# A minibinder at the strand edge of Shigella flexneri CadC

The surface covered on CadC, a transcriptional regulator from Shigella flexneri, is the exposed edge of a β-sheet with a hydrophobic patch on either side and charged loops around the rim.

Target sequence: MERRCFFIINDAIIFDPNKCSLSNVNTQDEINLPATAGCILAVLLESNGGAVDRNSIIDSVLERFSFDLSNNTLNQYISLLRKSFKNIGVEENVILTIPKVGFYISENITR

Starting design, 72 residues: QSFIERFLSPENKDEYLIAFVLIQQGKGSSKVRMYTEEDAKRAIKRFAEEHGLTSEESFRRKIEEIRRALAQ

In silico complex, binder last:
């Protein structure tokens, strides 16, 4: 039987990387993410607050989807994820940028 | 008991994950937690046993009580 994982964020949001969805437990709203956006979010969450550089994200997408993710397209997916969190009801900035390095999940979320 | 196996069926995953999140309120210190689906199923079974919940109606009523308490 295949083992499946999910994330609980801020005691209110379920991220299911297999379904590529964000759900708000309190409002019961659900947003479906593009598969690549879900992959990026999973990589960031798995780092448990650690910074993930751009090349590591690009390599993970290439490995999983056989797709060369450009830096511009990566920026577009990060923007989509930020918007998705606001739309599902998280007003804090979940994903933060480290200029010229990469991204991380906010300490207010991971701690 | 037979209701709990039905509640935890794969087609009901969205609902039982929500129930799991509600049951876990206040138990963890980290704001991001990774769980397996089996973690959720075990916690729900334990919760039903600990609270003497023997029917789907009683289980859903208990979960709704938790949801309402958190909304206040």
């Amino acid at each position: 039987m295949e083992r499946r994982c999910f994330f609980i964020i801020n005691d209110a949001i379920i991220f299911d990387p297999n379904k590529c969805s964000l759900s708000n437990v309190n409002t019961q709203d659900e947003i479906n993410l593009p598969a690549t956006a879900g992959c990026i979010l999973a990589v960031l969450l798995e780092s448990n607050g650690g910074a993930v550089d751009r090349n590591s994200i690009i390599d993970s997408v290439l490995e999983r989807f056989s797709f060369d993710l450009s830096n511009n397209t990566l920026n577009q997916y990060i923007s989509l994820l930020r918007k998705s969190f606001k739309n599902i009801g998280v007003e804090e900035n979940v994903i933060l940028t480290i200029p010229k390095v990469g991204f991380y999940i906010s300490e207010n979320i991971t701690r | 008991q037979s209701f709990i196996e039905r509640f935890l069926s794969p087609e009901n995953k969205d609902e039982y994950l929500i129930a799991f999140v509600l049951i876990q309120q206040g138990k963890g210190s980290s704001k991001v937690r990774m769980y397996t689906e089996e973690d959720a199923k075990r916690a729900i079974k334990r919760f039903a046993e600990e609270h003497g919940l023997t029917s789907e109606e009683s289980f859903r009523r208990k979960i709704e009580e938790i949801r309402r308490a958190l909304a206040q």

The binder lays a short strand along that edge, with R33 and Y35 pairing their backbones with target I8 and F6. Its second helix covers target F6, I8, I14 and V25 on one side, and its V32 reaches target L45, I109 and T110 on the other.

All structures here are computed, and every change in binding reflects a model's assessment of the interface rather than a measurement. Each variant is built on the running best and compared with it.

## 1. E37D

Predicted binding is sharply reduced. Binder E37, in the third helix just past the strand, rests against target R4 and makes a backbone hydrogen bond with it. Aspartate keeps the charge but is one methylene shorter, so reach may matter here. The model cannot place this variant reliably, which leaves its contacts unknown.

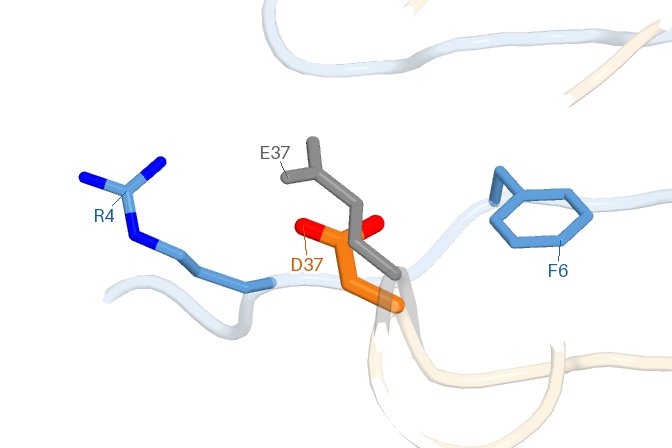
E37D beside target R4 and F6, with the old side chain in gray, the new one in orange and target residues in blue. These views use one predicted model apiece and draw its polar contacts as dashes; some don't hold up in repeat predictions, and the text doesn't count them.

## 2. Q25I/E37R/A40L

Computed binding goes down steeply. Isoleucine at binder loop position 25 gives up the hydrogen bond to the target D11 backbone. Binder R37 keeps the backbone bond to target R4 but no longer lies against it, while L40 still meets target F6. The binder shifts, losing its salt bridges to target D16 and K19. Charge repulsion at 37 or crowding at 40 could contribute, but the substitutions cannot be separated.

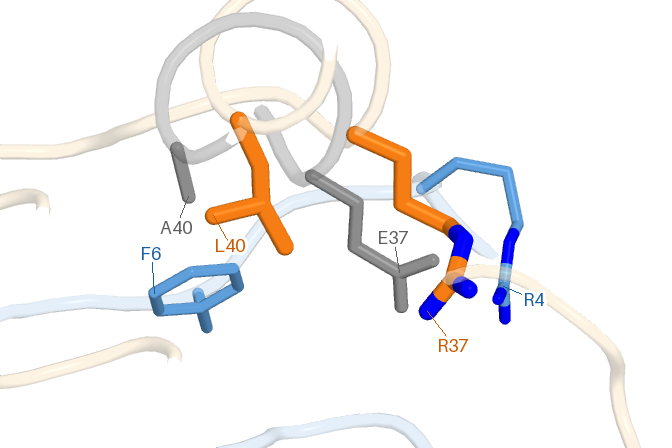
E37R and A40L with target R4 and F6.

## 3. K31H

This substitution brings a large drop in predicted binding. Binder K31, in the loop entering the strand, bonds backbone to backbone with target N10 and lies along I109 and R111. Histidine engages only R111. The shorter, stiffer side chain seems unable to hold the loop against both parts of the target.

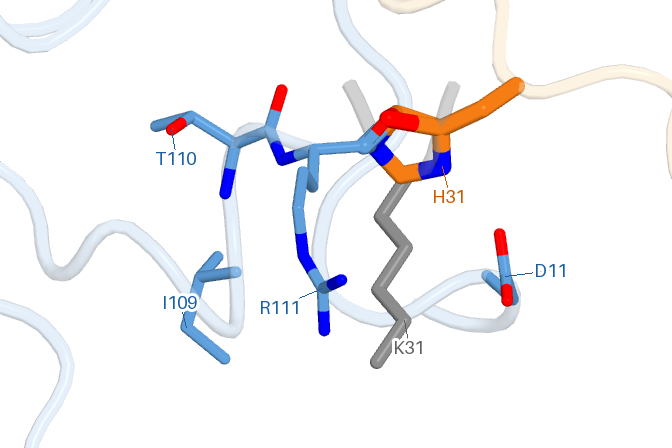
K31H with target D11, I109, T110 and R111, the old binder laid onto the new pose.

## 4. S30Q

Predicted binding is greatly reduced. Binder S30 only grazes target T110, and the glutamine variant has no dependable placement. The contacts do not explain so large an effect, though serine may support the loop's shape.

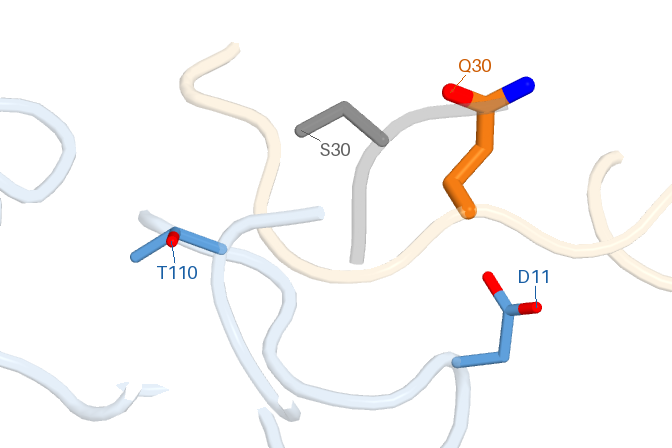
S30Q near target D11 and T110, the variant laid onto the earlier design's pose.

## 5. L17R/F20L/V32A

Computed binding goes down. On the binder's second helix, R17 keeps target F6, loses I14 and forms a salt bridge with D16, which binder K13 no longer makes. Binder L20 still covers target F6 and I8. Alanine at 32 hardly reaches target L45 and leaves I109 and T110. Less buried hydrophobic surface is a plausible cause, though no one substitution is isolated.

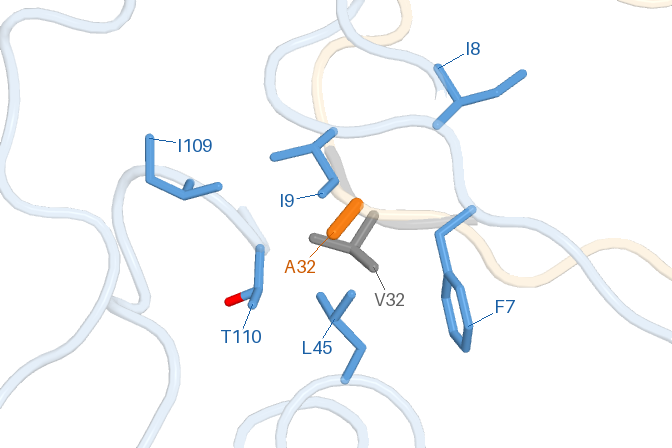
V32A with target F7, I8, I9, L45, I109 and T110.

## 6. S30T/V32M/T36N

Predicted binding is reduced. Binder M32 keeps target L45 and T110 and extends to I9 and N48, but loses I109. Binder T30 makes only a glancing contact, and N36 gives up the threonine's contact with target R3. Methionine may fit this pocket poorly, but either companion could be responsible.

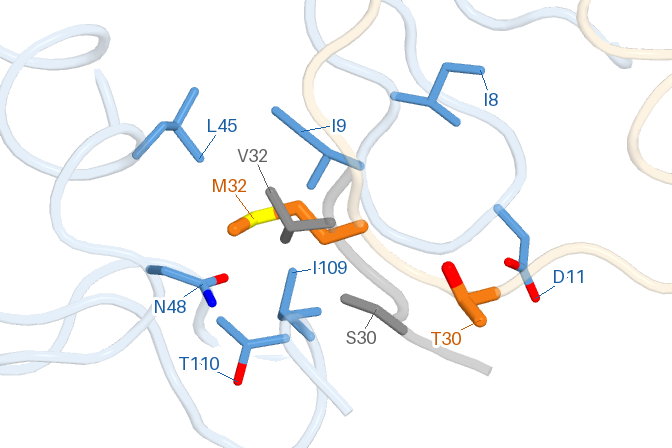
V32M and S30T with target I9, D11, L45, N48, I109 and T110.

## 7. L17F

Computed binding falls a long way. Binder L17 sits against target F6 and I14, and with phenylalanine the model finds no convincing arrangement. Both are hydrophobic, so the likely difficulty is fitting a larger, rigid ring between helix and sheet.

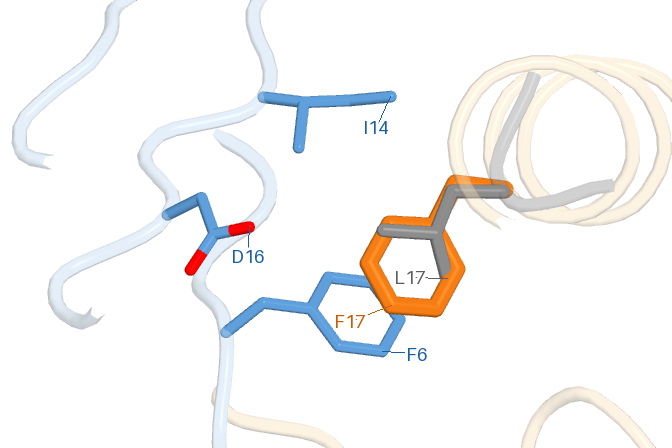
L17F with target F6, I14 and D16.

## 8. T36V

Predicted binding is essentially unchanged. Binder T36 ends the strand against target R3, whereas the similarly shaped valine just brushes R4, C5 and F6. Neither the hydroxyl nor the R3 contact appears essential, and the starting design remains the running best.

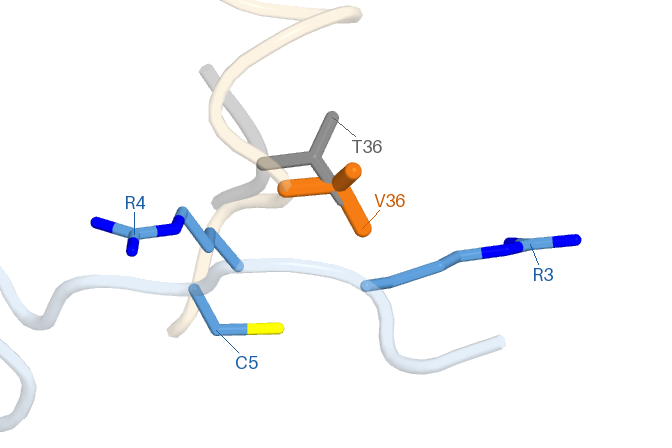
T36V with target R3, R4 and C5.

## 9. K13I/D14E/Y35F

Computed binding stays about level. Isoleucine at binder 13 removes both a salt bridge to target D16 and an unfavorable approach to R4, which may offset each other. Binder E14 keeps the salt bridge to target K19. Binder F35 preserves the strand pairing and covers target F6 and I8, suggesting that the ring matters more than the hydroxyl. The set is not kept.

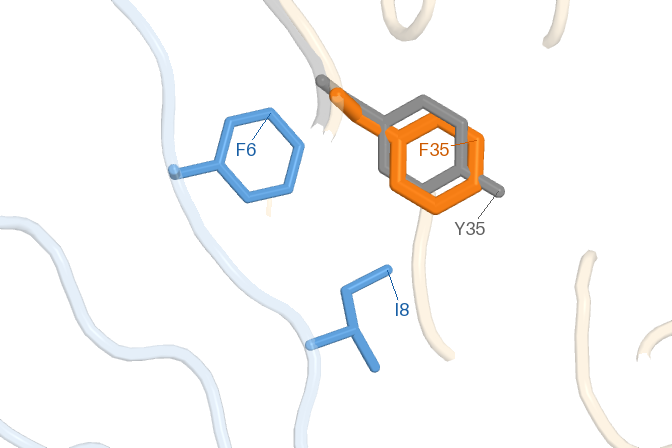
Y35F with target F6 and I8.

## 10. V32L

Predicted binding is improved. Leucine at the start of the binder strand retains target L45, I109 and T110, adds F7 and gains a backbone hydrogen bond with I109. Neighboring binder K31 also bonds to the I109 backbone. One extra carbon appears to fill the pocket better and seat the loop against the target's C-terminal segment. This variant becomes the running best.

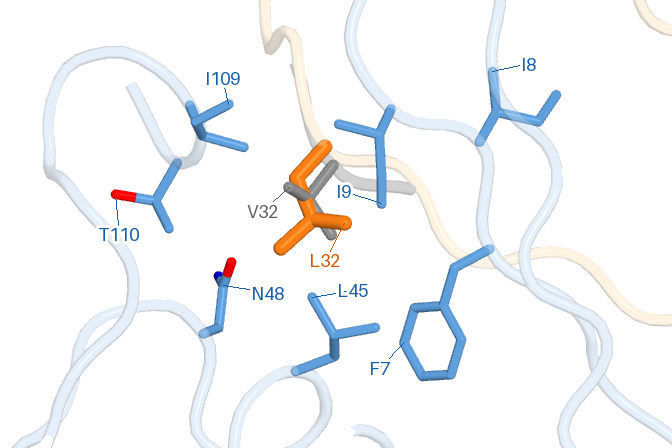
V32L among target F7, I9, L45, I109 and T110.

## 11. E37D

On the L32 background, computed binding again goes down, though less severely. Binder D37 makes only marginal contact with target R4 and F6, and the backbone bond to R4 is gone. This supports the idea that aspartate is too short to hold this end of the interface.

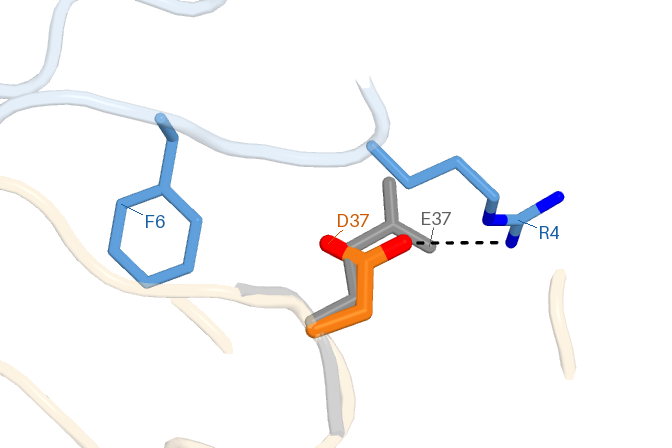
E37D in the L32 design, with target R4 and F6.

## 12. V21T/Q25K/K31R

Computed binding goes up. Binder R31 keeps the backbone bonds to target N10 and I109, and adds a salt bridge with E92 and hydrogen bonds to N10 and the N108 backbone. Binder T21 covers target I8, I14 and V25 as valine did. Binder K25 rests against target D11, which now hydrogen-bonds with the backbone of binder G26. Arginine's long reach and multiple donors offer an attractive explanation, but it is not tested alone. All three substitutions are carried forward.

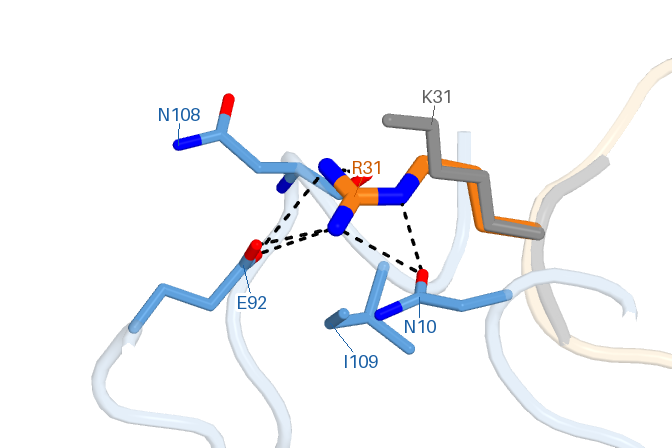
K31R with target N10, E92, N108 and I109.

## 13. M34T

Predicted binding is about the same. Threonine in the middle of the binder strand touches target C5 and F7, just as methionine does. A smaller, β-branched residue apparently suffices, and the running best retains M34.

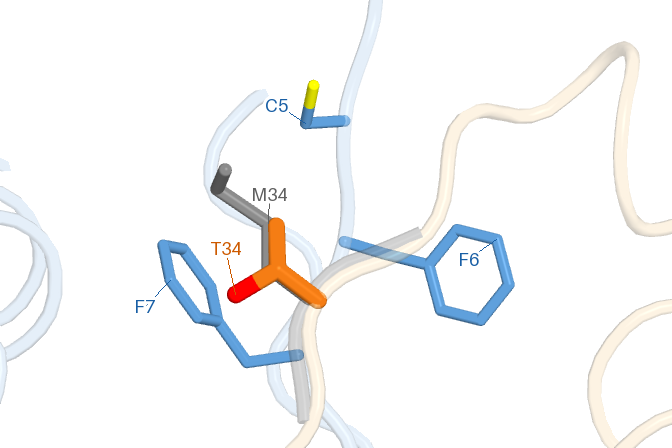
M34T with target C5, F6 and F7.

## 14. E37Y

With tyrosine, predicted binding is improved. Binder Y37 keeps the backbone bond to target R4, spreads across R4, C5, F6 and D16, and hydrogen-bonds to D16 and N18. A broad ring with a polar tip seems well matched to a spot where hydrophobic surface meets the polar rim. Y37 joins the running best.

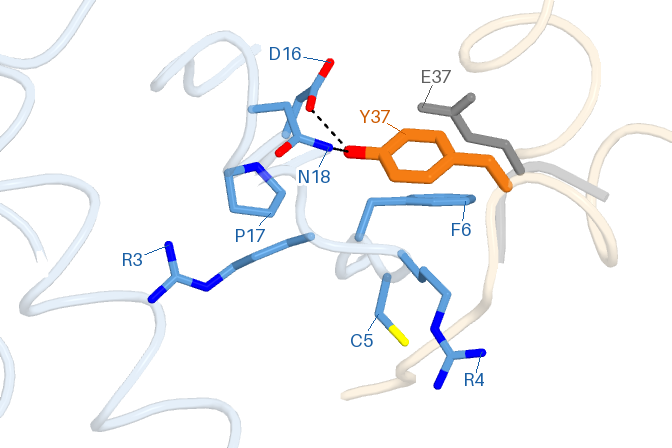
E37Y with target R4, C5, F6, D16 and N18.

## 15. D14E/L22I/Y37R

Computed binding goes down. Binder R37 finds a salt bridge with target E2 but loses all of the tyrosine's contacts. Binder I22 draws back from target V25, while E14 still pairs with target K19. Losing the ring probably matters, although weaker helix contacts may contribute, since binder L17 also leaves target I14.

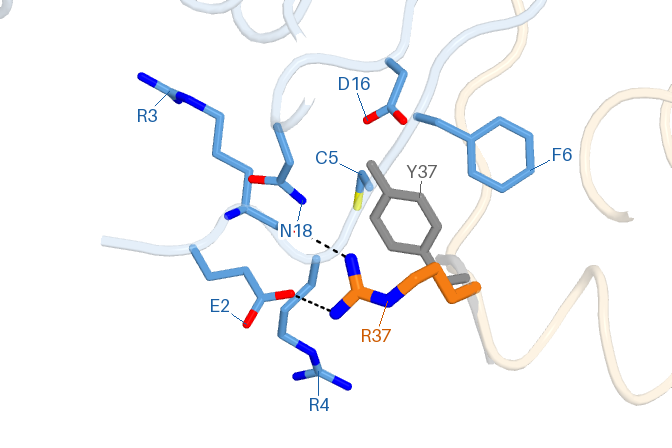
Y37R with target E2, R4, C5, F6, D16 and N18.

## 16. F20R

Predicted binding is heavily reduced. Binder F20 covers target F6 and I8. Arginine keeps I8 but abandons F6, reaching toward V25 and the D11 backbone. The binder moves, and its K13 loses the salt bridge to target D16. A charged group is probably a poor replacement in the middle of this hydrophobic patch.

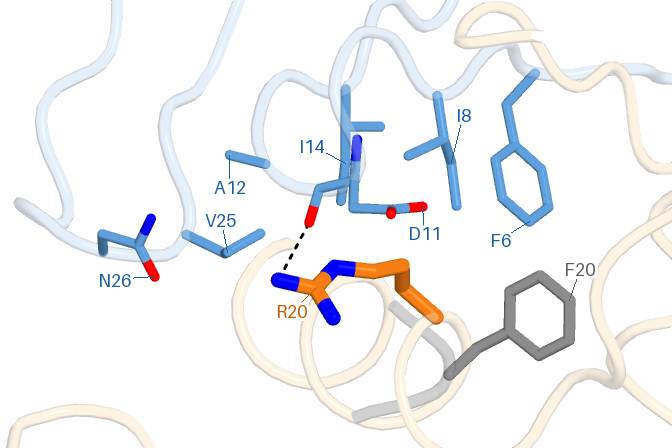
F20R with target F6, I8, D11 and V25.

## 17. R67Y

Computed binding hardly moves. From the binder's last helix, R67 hydrogen-bonds to the backbone of target V25. Tyrosine bonds to the backbone of target N26 instead and leans on that residue. This looks like an even exchange at the periphery, and R67 stays.

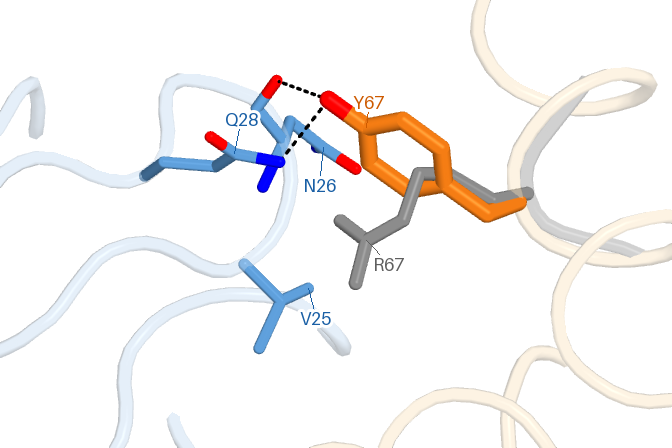
R67Y with target V25, N26 and Q28.

## 18. S29A

Predicted binding is effectively unchanged. Serine and alanine in this binder loop both only skim target R111, so there is little contact to gain or lose. The substitution is not kept.

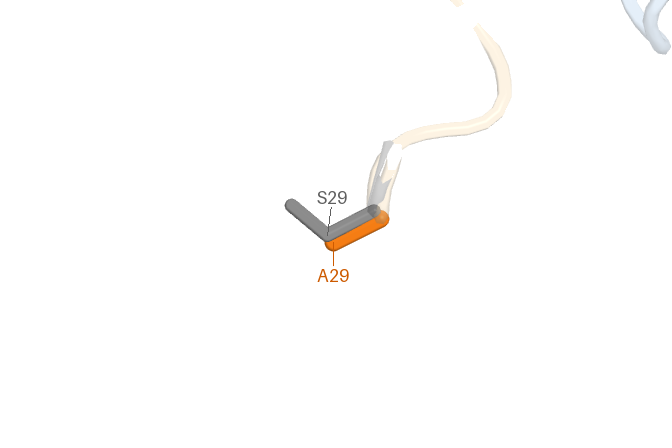
S29A, with no target residue close enough to be drawn.

## The final design

The overall best is variant 14, carrying V21T/Q25K/K31R/V32L/E37Y. Its predicted binding is much improved over the start, and its interface is modelled with confidence.

Final sequence: QSFIERFLSPENKDEYLIAFTLIQKGKGSSRLRMYTYEDAKRAIKRFAEEHGLTSEESFRRKIEEIRRALAQ

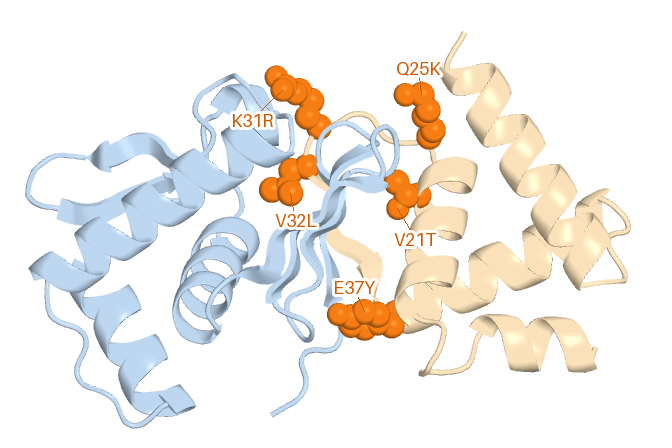
The whole final complex, with the target in pale blue, the binder in pale orange and side chains that differ from the start as orange spheres.

## What this target wants

The predictions favor a binder strand paired with target F6 and I8 and secured at both ends. At one end, leucine at binder 32 fills the pocket formed by target F7, I9, L45, I109 and T110. Beside it, position 31 suits a long, basic side chain, with arginine reaching target E92 in a favorable combined variant. At the other end, tyrosine at binder 37 covers target R4, C5 and F6 and hydrogen-bonds to D16 and N18.

Over target F6, I8 and I14, the favored design keeps leucine at binder 17, phenylalanine at 20 and an aromatic ring at 35. Binder positions 29, 34, 36 and 67 tolerate the substitutions tried.

The predictions argue against phenylalanine at binder 17, arginine at 20, glutamine at 30, histidine at 31 and aspartate at 37. Alanine or methionine at 32 and arginine at 37 also look unfavorable, though they appear only in combination with other substitutions.